# Mutating an antibody against a Mammaliicoccus DCC family protein

The target was a thiol-disulfide oxidoreductase DCC family protein from Mammaliicoccus.

Target sequence: MKNKLILYDGDCIICNRFIDFVIKNDKRNDYYIIDNSKETISFLHKYNIEVKDVDSIIVIDDNRVLYYSDAVIEIVCDVKYKKFIYFKHVPIFLRNFLYKLFAKNRKKFQRNECALPSKEKLNKILSVKKDSDKLDKILS

Starting antibody Fv, numbered sequentially along each chain: VH: QVQLVQSGAEVKKPGSSVKVSCKASGYTSKRLPFSWVRQAPGQGLEWIGGIRTSYGTTNYNAKFQGRVTITVDKSTTTAYMELSSLRSEDTAVYFCAREAITENPSYMSVWGQGTTVTVSS VL: DIQMTQSPSSLSASVGDRVTITCKASQSISDNLAWYQQKPGKAPKFLIYAASSLRSGVPDRFSGSGSGTDFTLTISSLQPEDFATYFCQQAYSLPPTFGQGTKLEIK

Predicted complex (target, then binder):
């Protein structure tokens, strides 16, 4: 597939600052974002994509599913900071521990404020219910 | 559902070659890797090689390097495995498989029905 | 190449029994292990990936555990359709390698 898919397990994808960072910096339009739900996982299974039901940001491309810090590194390297790849030298158990610690505490930093979504943001955030045809095209 | 359909059984003489086909159909990415695995009678499973259909990049088990060629026709989503210089110990069922998209793409999630290749004089 | 060694080579059991099959890797493979079920004359069936993650549609009586070098497949209450040969496979490095198999027979 030309595009990569981000599964995000957060309360509000539209109000998420990391998702905003991705959309702003994804100049090549490589990424689409979808919720990390049972509906999404079931939909992906039709395409021989096996996703663990875990509390993680997830990246899917043609070849693999990336979890935790591996997913974050892939995204950040693709859209902005290619040197971020050097964090792969940190042992995976340590950087995933740090990822999980940050993820556990991210709710303390979030506010219940939401900027009006741009047209660009709305076009990149998908759902199984509304965008099944587009998802079929991306995943075929 | 994803299905893999392989070509029929073959009887070959030592020193000859065999080419087995594997056609993918159903809900599947045209870019998923193909792998080939064989099973000699009463024996376990042995990976022969695989091809990443997106790039045409092949990887072969060192045991078969030089005797095996794996190709793909992207337009029909059909993989081919050609094994040359056949010996009696190459008698086996040859399976194609598509790898699941997981953390590690080497998990063989969908398998063809198998193609029996018999090498005898 | 990473060798995968299964035990036992064969096992006799009755319907309703709890069955445990082990798989040992010659070096650490983290959790990069799959389990397959194969019935005579059939292709292998993919059951478990990442040591413990059940493929959609696989019955809950199947479970996997382990990390590093030692892995276990457990069938909690054996059913008639579970009599088959079971293979483990490492997905840590090329070439992917399989255990020699464990034949599960009816007692």
């Amino acid at each position: 597939m030309k595009n990569k898919l981000i599964l995000y397990d957060g309360d509000c994808i539209i109000c998420n600052r990391f998702i905003d960072f991705v959309i702003k910096n994804d100049k090549r339009n490589d990424y689409y974002i979808i919720d990390n739900s049972k509906e999404t996982i079931s939909f992906l299974h039709k395409y021989n994509i096996e996703v663990k039901d875990v509390d993680s940001i997830i990246v899917i491309d043609d070849n693999r599913v990336l979890y935790y810090s591996d997913a974050v590194i892939e995204i950040v390297c693709d859209v902005k900071y290619k040197k971020f790849i050097y964090f792969k030298h940190v042992p995976i158990f340590l950087r995933n521990f740090l990822y999980k610690l940050f993820a556990k505490n991210r709710k303390k930093f979030q506010r219940n404020e939401c900027a009006l979504p741009s047209k660009e943001k709305l076009n990149k955030i998908l759902s199984v219910k509304k965008d099944s045809d587009k998802l079929d095209k991306i995943l075929s | 559902q994803v299905q893999l359909v392989q070509s029929g059984a073959e009887v070959k003489k030592p020193g000859s070659s065999v080419k087995v086909s594997c056609k993918a159909s159903g809900y599947t990415s045209k870019r998923l890797p193909f792998s080939w695995v064989r099973q000699a009678p009463g024996q376990g499973l042995e990976w022969i090689g695989g091809i990443r259909t997106s790039y045409g990049t092949t990887n072969y088990n060192a045991k078969f390097q030089g005797r095996v060629t794996i190709t793909v026709d992207k337009s029909t989503t059909t993989a081919y495995m050609e094994l040359s210089s056949l010996r009696s110990e190459d008698t086996a069922v040859y399976f194609c498989a598509r790898e699941a998209i997981t953390e590690n793409p080497s998990y063989m999630s969908v398998w063809g029905q198998g193609t029996t290749v018999t090498v005898s004089s | 190449d990473i060798q995968m060694t299964q035990s036992p080579s064969s096992l006799s059991a009755s319907v309703g029994d709890r069955v445990t099959i082990t798989c040992k890797a010659s070096q650490s493979i983290s959790d990069n292990l799959a389990w397959y079920q194969q019935k005579p004359g059939k292709a292998p069936k993919f059951l478990i990936y990442a040591a413990s993650s059940l493929r959609s549609g696989v019955p809950d009586r199947f479970s996997g555990s382990g990390s590093g070098t030692d892995f276990t497949l457990t069938i909690s209450s054996l059913q008639p359709e579970d009599f088959a040969t079971y293979f483990c496979q490492q997905a840590y490095s090329l070439p992917p390698t399989f255990g020699q198999g464990t034949k599960l027979e009816i007692k």

All structures and binding outcomes here are computed predictions, with no affinity measurements behind them.

## Round 1: H:Glu103 to Gly

Mutating H:Glu103 to Gly was predicted to be deleterious. (H: and L: mark the antibody's heavy and light chains; target residues have no prefix.) This CDR-H3 glutamate had formed a salt bridge with Lys52 and rested against Tyr67. Glycine has no side chain to do either job, which may be why the variant could not be placed reliably on the target. The starting design remained the current lead.

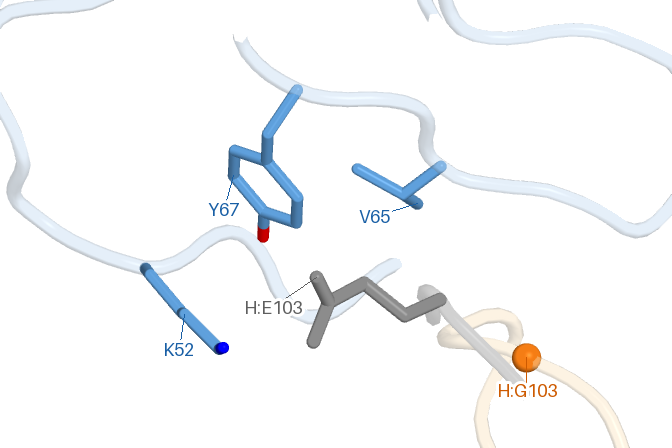
H:Glu103 to Gly, with the old side chain in gray, the new residue in orange, and target residues Lys52, Val65 and Tyr67 in blue. Dashes in these pictures mark polar contacts in a single prediction; the text follows the consensus of the predictions, so the two can differ.

## Round 2: H:Ile101 to Leu

With H:Ile101 to Leu, the design ranked higher and became the current lead. This CDR-H3 position kept its backbone hydrogen bonds to Asn48 and Glu50 and its contacts with Ile49 and Arg64, while trading Asp62 for Asn63 and Val65. Leucine branches farther from the backbone than isoleucine, which may suit the target strand carrying Arg64 and Val65.

Elsewhere, H:Ser29 gained a hydrogen bond to the Leu139 backbone, while H:Glu99 lost its backbone bond to Asn48 and L:Asp31 its salt bridge with Lys52.

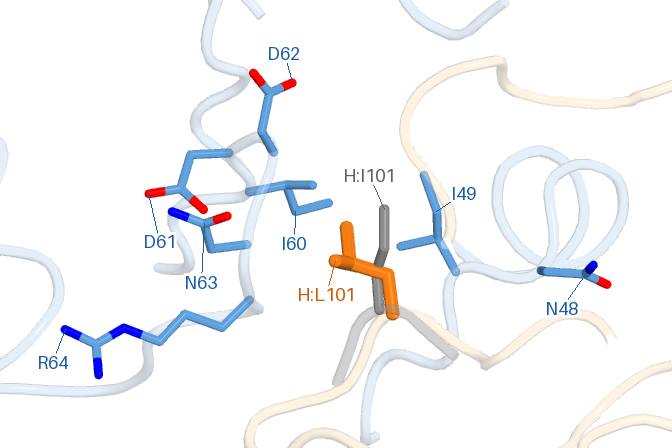
H:Ile101 to Leu, with target residues Asn48, Ile49 and Ile60 through Arg64.

## Round 3: H:Ala100 to Phe

H:Ala100 to Phe was expected to reduce affinity sharply. The alanine, also in CDR-H3, had only grazed Asn48 and Glu50, and phenylalanine left the antibody without a convincing binding mode. Light contact need not mean spare room: a large ring may have crowded the neighboring backbone hydrogen bonds. Alanine stayed.

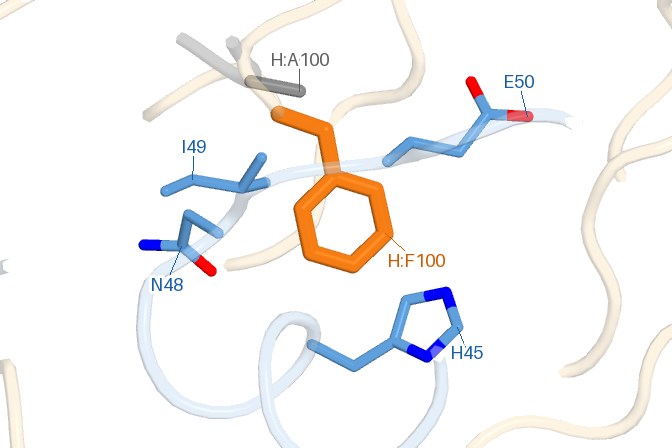
H:Ala100 to Phe, with target residues His45, Asn48, Ile49 and Glu50.

## Round 4: H:Thr102 to Phe

For H:Thr102 to Phe, the predicted effect was strongly negative. Threonine had lain against Glu50 while its backbone hydrogen-bonded to that of Val65. The variant gave no dependable model of the complex, perhaps because this stretch of CDR-H3 needs a small, polar side chain to sit against the strand. The current lead was unchanged.

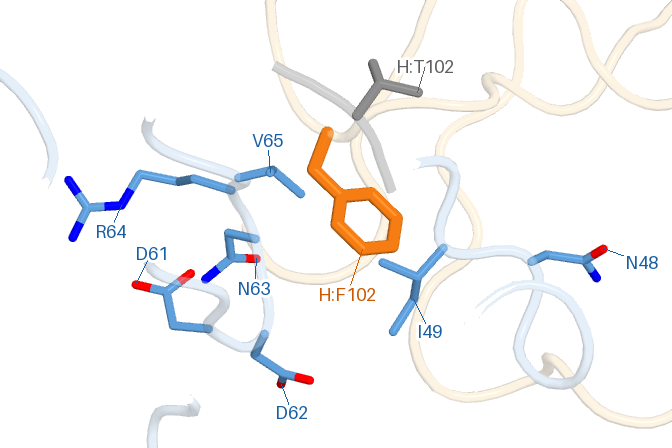
H:Thr102 to Phe, with target residues Asn48, Ile49 and Asp61 through Val65.

## Round 5: H:Ala100 to His

The H:Ala100 to His variant ranked far lower and was dropped. Where alanine had brushed Asn48 and Glu50, histidine left the antibody's placement uncertain. Histidine is more polar than phenylalanine, so their shared bulk was the likelier problem.

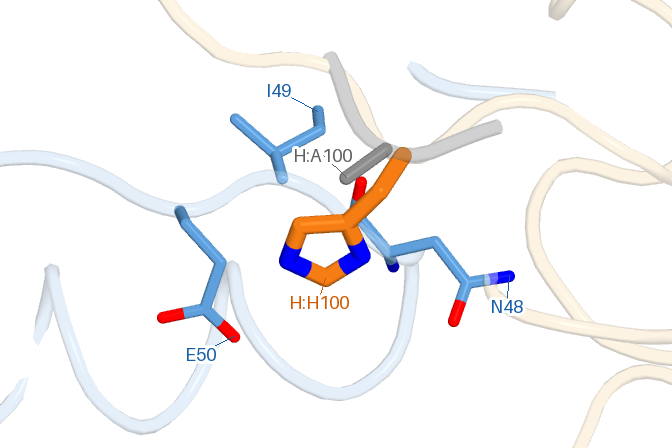
H:Ala100 to His, with target residues Asn48, Ile49 and Glu50.

## Round 6: H:Tyr27 to Asp

In CDR-H1, H:Tyr27 to Asp was predicted to diminish binding greatly. Tyrosine had leaned on Lys46 and Tyr47 in a target helix, and no trustworthy complex emerged with aspartate. A negative charge near a lysine can look attractive, but it apparently could not replace tyrosine's particular fit. The mutation was discarded.

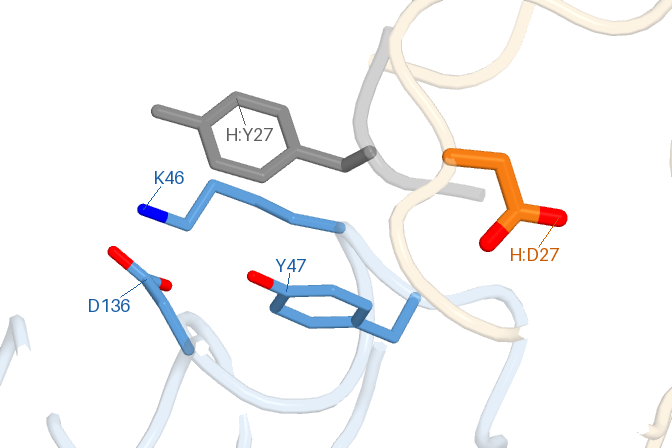
H:Tyr27 to Asp, overlaid on the earlier design's pose, with target residues Lys46, Tyr47 and Asp136.

## Round 7: L:Ala50 to Asp

In CDR-L2, L:Ala50 to Asp was expected to enhance affinity, and it joined H:Leu101 in the current lead. Alanine had scarcely reached Lys52, whereas aspartate sat against it and formed a salt bridge. That pairing plausibly explains the gain, since the lysine had lost its light-chain salt bridge in round 2. The design improved even though H:Glu103 now lay near the similarly charged Asp70.

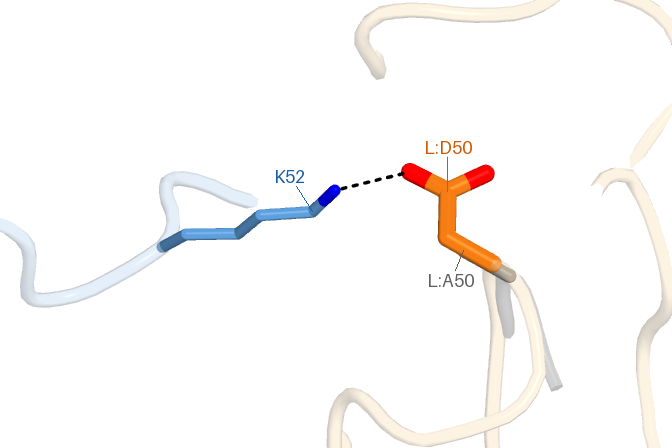
L:Ala50 to Asp, with target residue Lys52.

## Round 8: H:Arg31 to Asn

The predicted effect of H:Arg31 to Asn was negative. This CDR-H1 arginine had formed a salt bridge with Asp62 and a hydrogen bond to the Ile138 backbone. The shorter, neutral asparagine held no consistent contact, and H:Ser29 lost its bond to Leu139. New hydrogen bonds from H:Glu99 and H:Ser109 to Asn48 apparently did not compensate in this design, so arginine was retained.

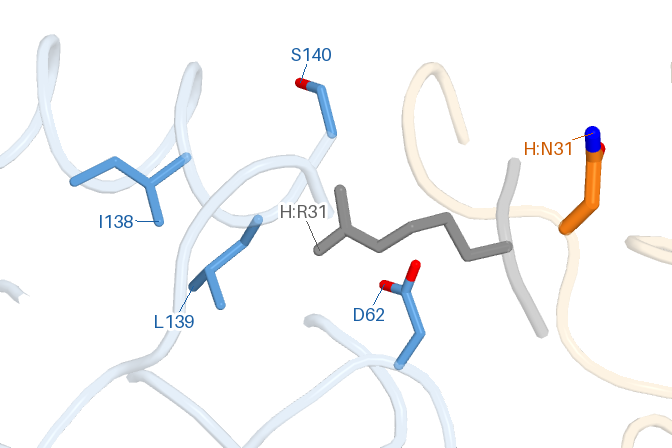
H:Arg31 to Asn, with target residues Asp62, Ile138, Leu139 and Ser140.

## Round 9: H:Tyr27 to Phe

H:Tyr27 to Phe was predicted to be highly deleterious and was not kept. Only a hydroxyl was removed, yet the ring no longer stayed against Lys46 and Tyr47. Hydrogen bonds from H:Arg31 to Ile138 and from H:Arg52 to Asn63 disappeared, while H:Glu99 and H:Ser109 gained bonds to Asn48. The hydroxyl may help position the loop, but it had no evident target partner, so the contacts do not fully explain the drop.

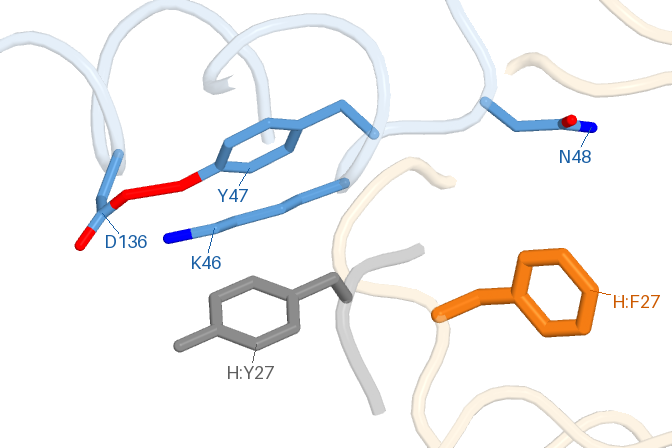
H:Tyr27 to Phe, with target residues Lys46, Tyr47, Asn48 and Asp136.

## Round 10: H:Thr28 to Ile

Changing H:Thr28 to Ile was predicted to boost binding, and the mutation entered the current lead. Threonine had only skimmed Tyr47 and Ser140, and isoleucine added just a faint contact with Leu139. However, H:Arg31 gained a hydrogen bond to the Asn3 backbone, and H:Glu103 a backbone hydrogen bond to Arg64. The benefit may therefore have been indirect, arising from how CDR-H1 settled.

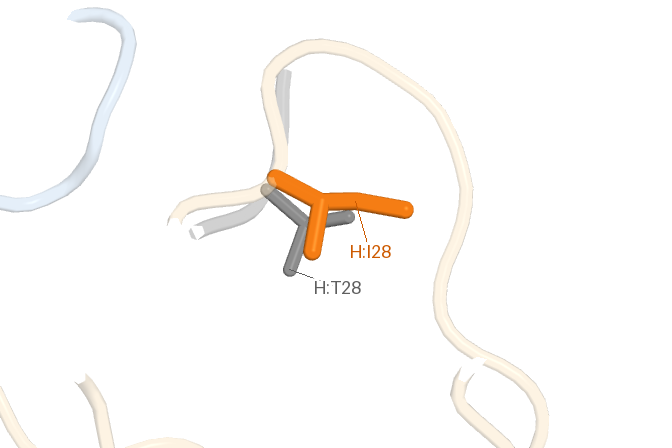
H:Thr28 to Ile, with no target residue near enough to be shown.

## Round 11: H:Tyr27 to Trp

With H:Tyr27 to Trp, the design ranked much lower, and tyrosine stayed. Tryptophan kept Tyr47, left Lys46, and reached Asn48, Leu139 and Ser140, hydrogen-bonding to the Leu139 backbone. H:Glu99 also regained its bond to Asn48. But H:Ser29 lost its bond to Leu139, and H:Arg31 its bonds to Asn3 and Ile138. The larger ring seems to have won contacts at its neighbors' expense.

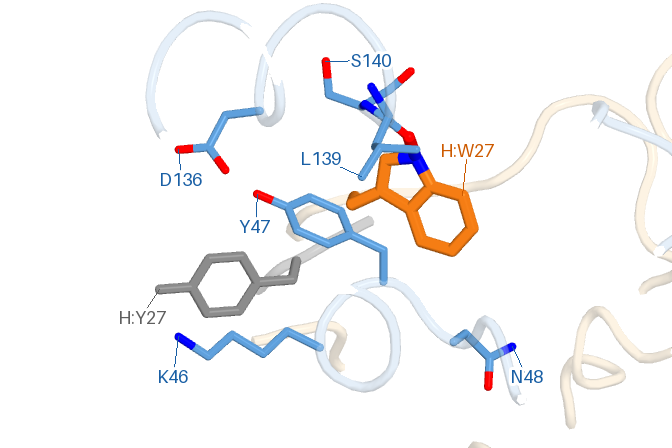
H:Tyr27 to Trp, with target residues Lys46, Tyr47, Asn48, Asp136, Leu139 and Ser140.

## Round 12: H:Arg31 to Asn

On the lead carrying H:Ile28, H:Arg31 to Asn was predicted to be roughly neutral. Gone were arginine's salt bridge with Asp62, its bonds to the Asn3, Ile138 and Leu139 backbones, and the bond from H:Glu103 to Arg64. This time, though, asparagine touched Asp62 and hydrogen-bonded to it, which may explain the milder result than in round 8. The current lead kept arginine.

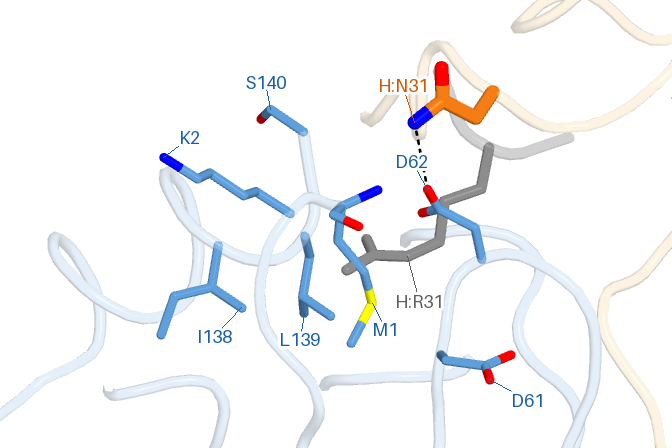
H:Arg31 to Asn, with target residues including Asp62, Ile138 and Leu139.

## Round 13: H:Thr102 to Ile

H:Thr102 to Ile was expected to reduce affinity substantially and was set aside. Threonine's contact with Glu50 and backbone bond to Val65 gave way to a poorly defined complex. Isoleucine shares threonine's branching but is larger and lacks the hydroxyl. Together with the phenylalanine result, this suggests that small size, polarity or both mattered here.

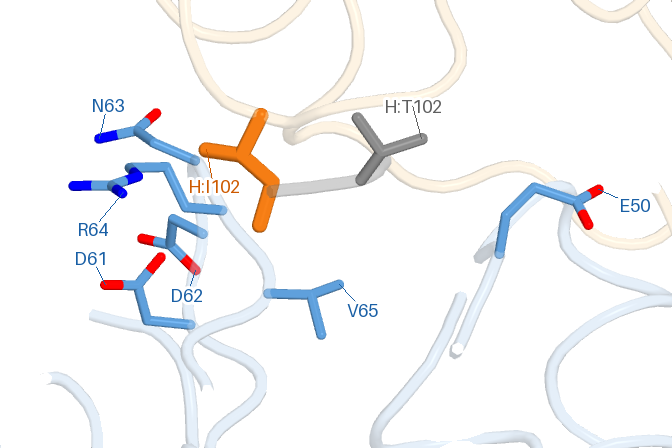
H:Thr102 to Ile, overlaid on the earlier design's pose, with target residues Glu50 and Asp61 through Val65.

## Round 14: H:Glu103 to Gly

Applied to the current lead, H:Glu103 to Gly was predicted to diminish binding severely and was not adopted. Glutamate had paired with Lys52, rested on Tyr67 and made a backbone hydrogen bond to Arg64. Glycine merely brushed Asn63 and Val65, and H:Arg31 lost its bond to Asn3. These losses probably outweighed any relief from removing a negative charge near Asp70.

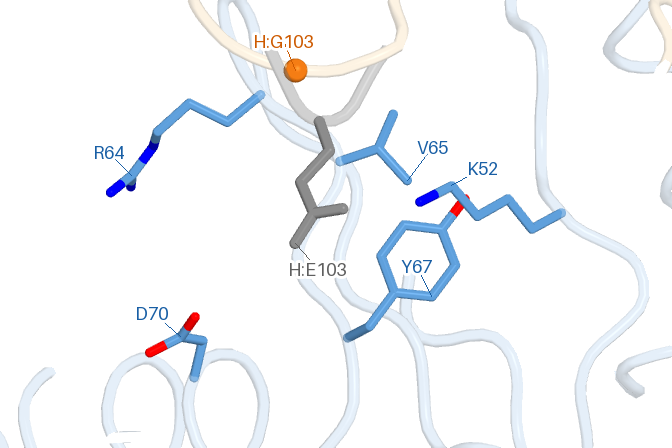
H:Glu103 to Gly, with target residues Lys52, Arg64, Val65, Tyr67 and Asp70.

## The resulting design

The best design combined H:Ile101 to Leu, L:Ala50 to Asp and H:Thr28 to Ile. It ranked far higher than the start, and its interface was predicted with moderate confidence.

Final sequence: VH: QVQLVQSGAEVKKPGSSVKVSCKASGYISKRLPFSWVRQAPGQGLEWIGGIRTSYGTTNYNAKFQGRVTITVDKSTTTAYMELSSLRSEDTAVYFCAREALTENPSYMSVWGQGTTVTVSS VL: DIQMTQSPSSLSASVGDRVTITCKASQSISDNLAWYQQKPGKAPKFLIYDASSLRSGVPDRFSGSGSGTDFTLTISSLQPEDFATYFCQQAYSLPPTFGQGTKLEIK

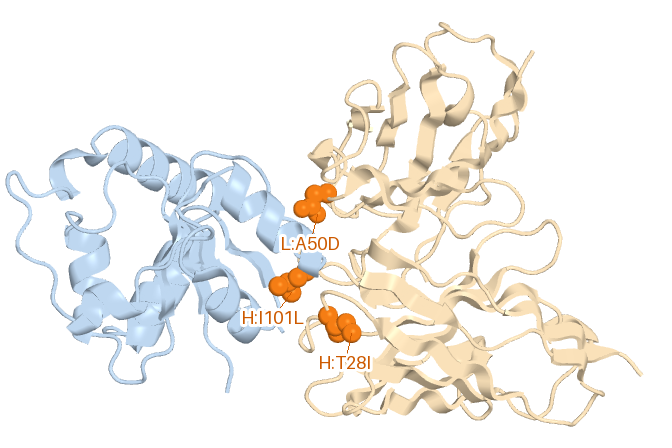
The whole final complex, with the target in pale blue, the antibody in pale orange and the mutated side chains as orange spheres.

## What this target wants from a binder

The predictions favor a CDR-H3 whose backbone pairs with Asn48, Glu50 and Val65, with a small residue at H:100, leucine over isoleucine at H:101, and a compact, polar threonine at H:102. They also favor complementary charges, with H:Glu103 and L:Asp50 both meeting Lys52. L:Arg55 paired with Glu50 in the models, although it was never mutated.

In CDR-H1, the predictions favor tyrosine specifically at H:27, against Lys46 and Tyr47, and isoleucine over threonine at H:28. At H:31 they favor a side chain that engages Asp62, which arginine did more consistently than asparagine.

The changes they argue against are rings at H:100, larger hydrophobic residues at H:102, removing the H:Glu103 side chain, and replacing H:Tyr27, even with another aromatic residue.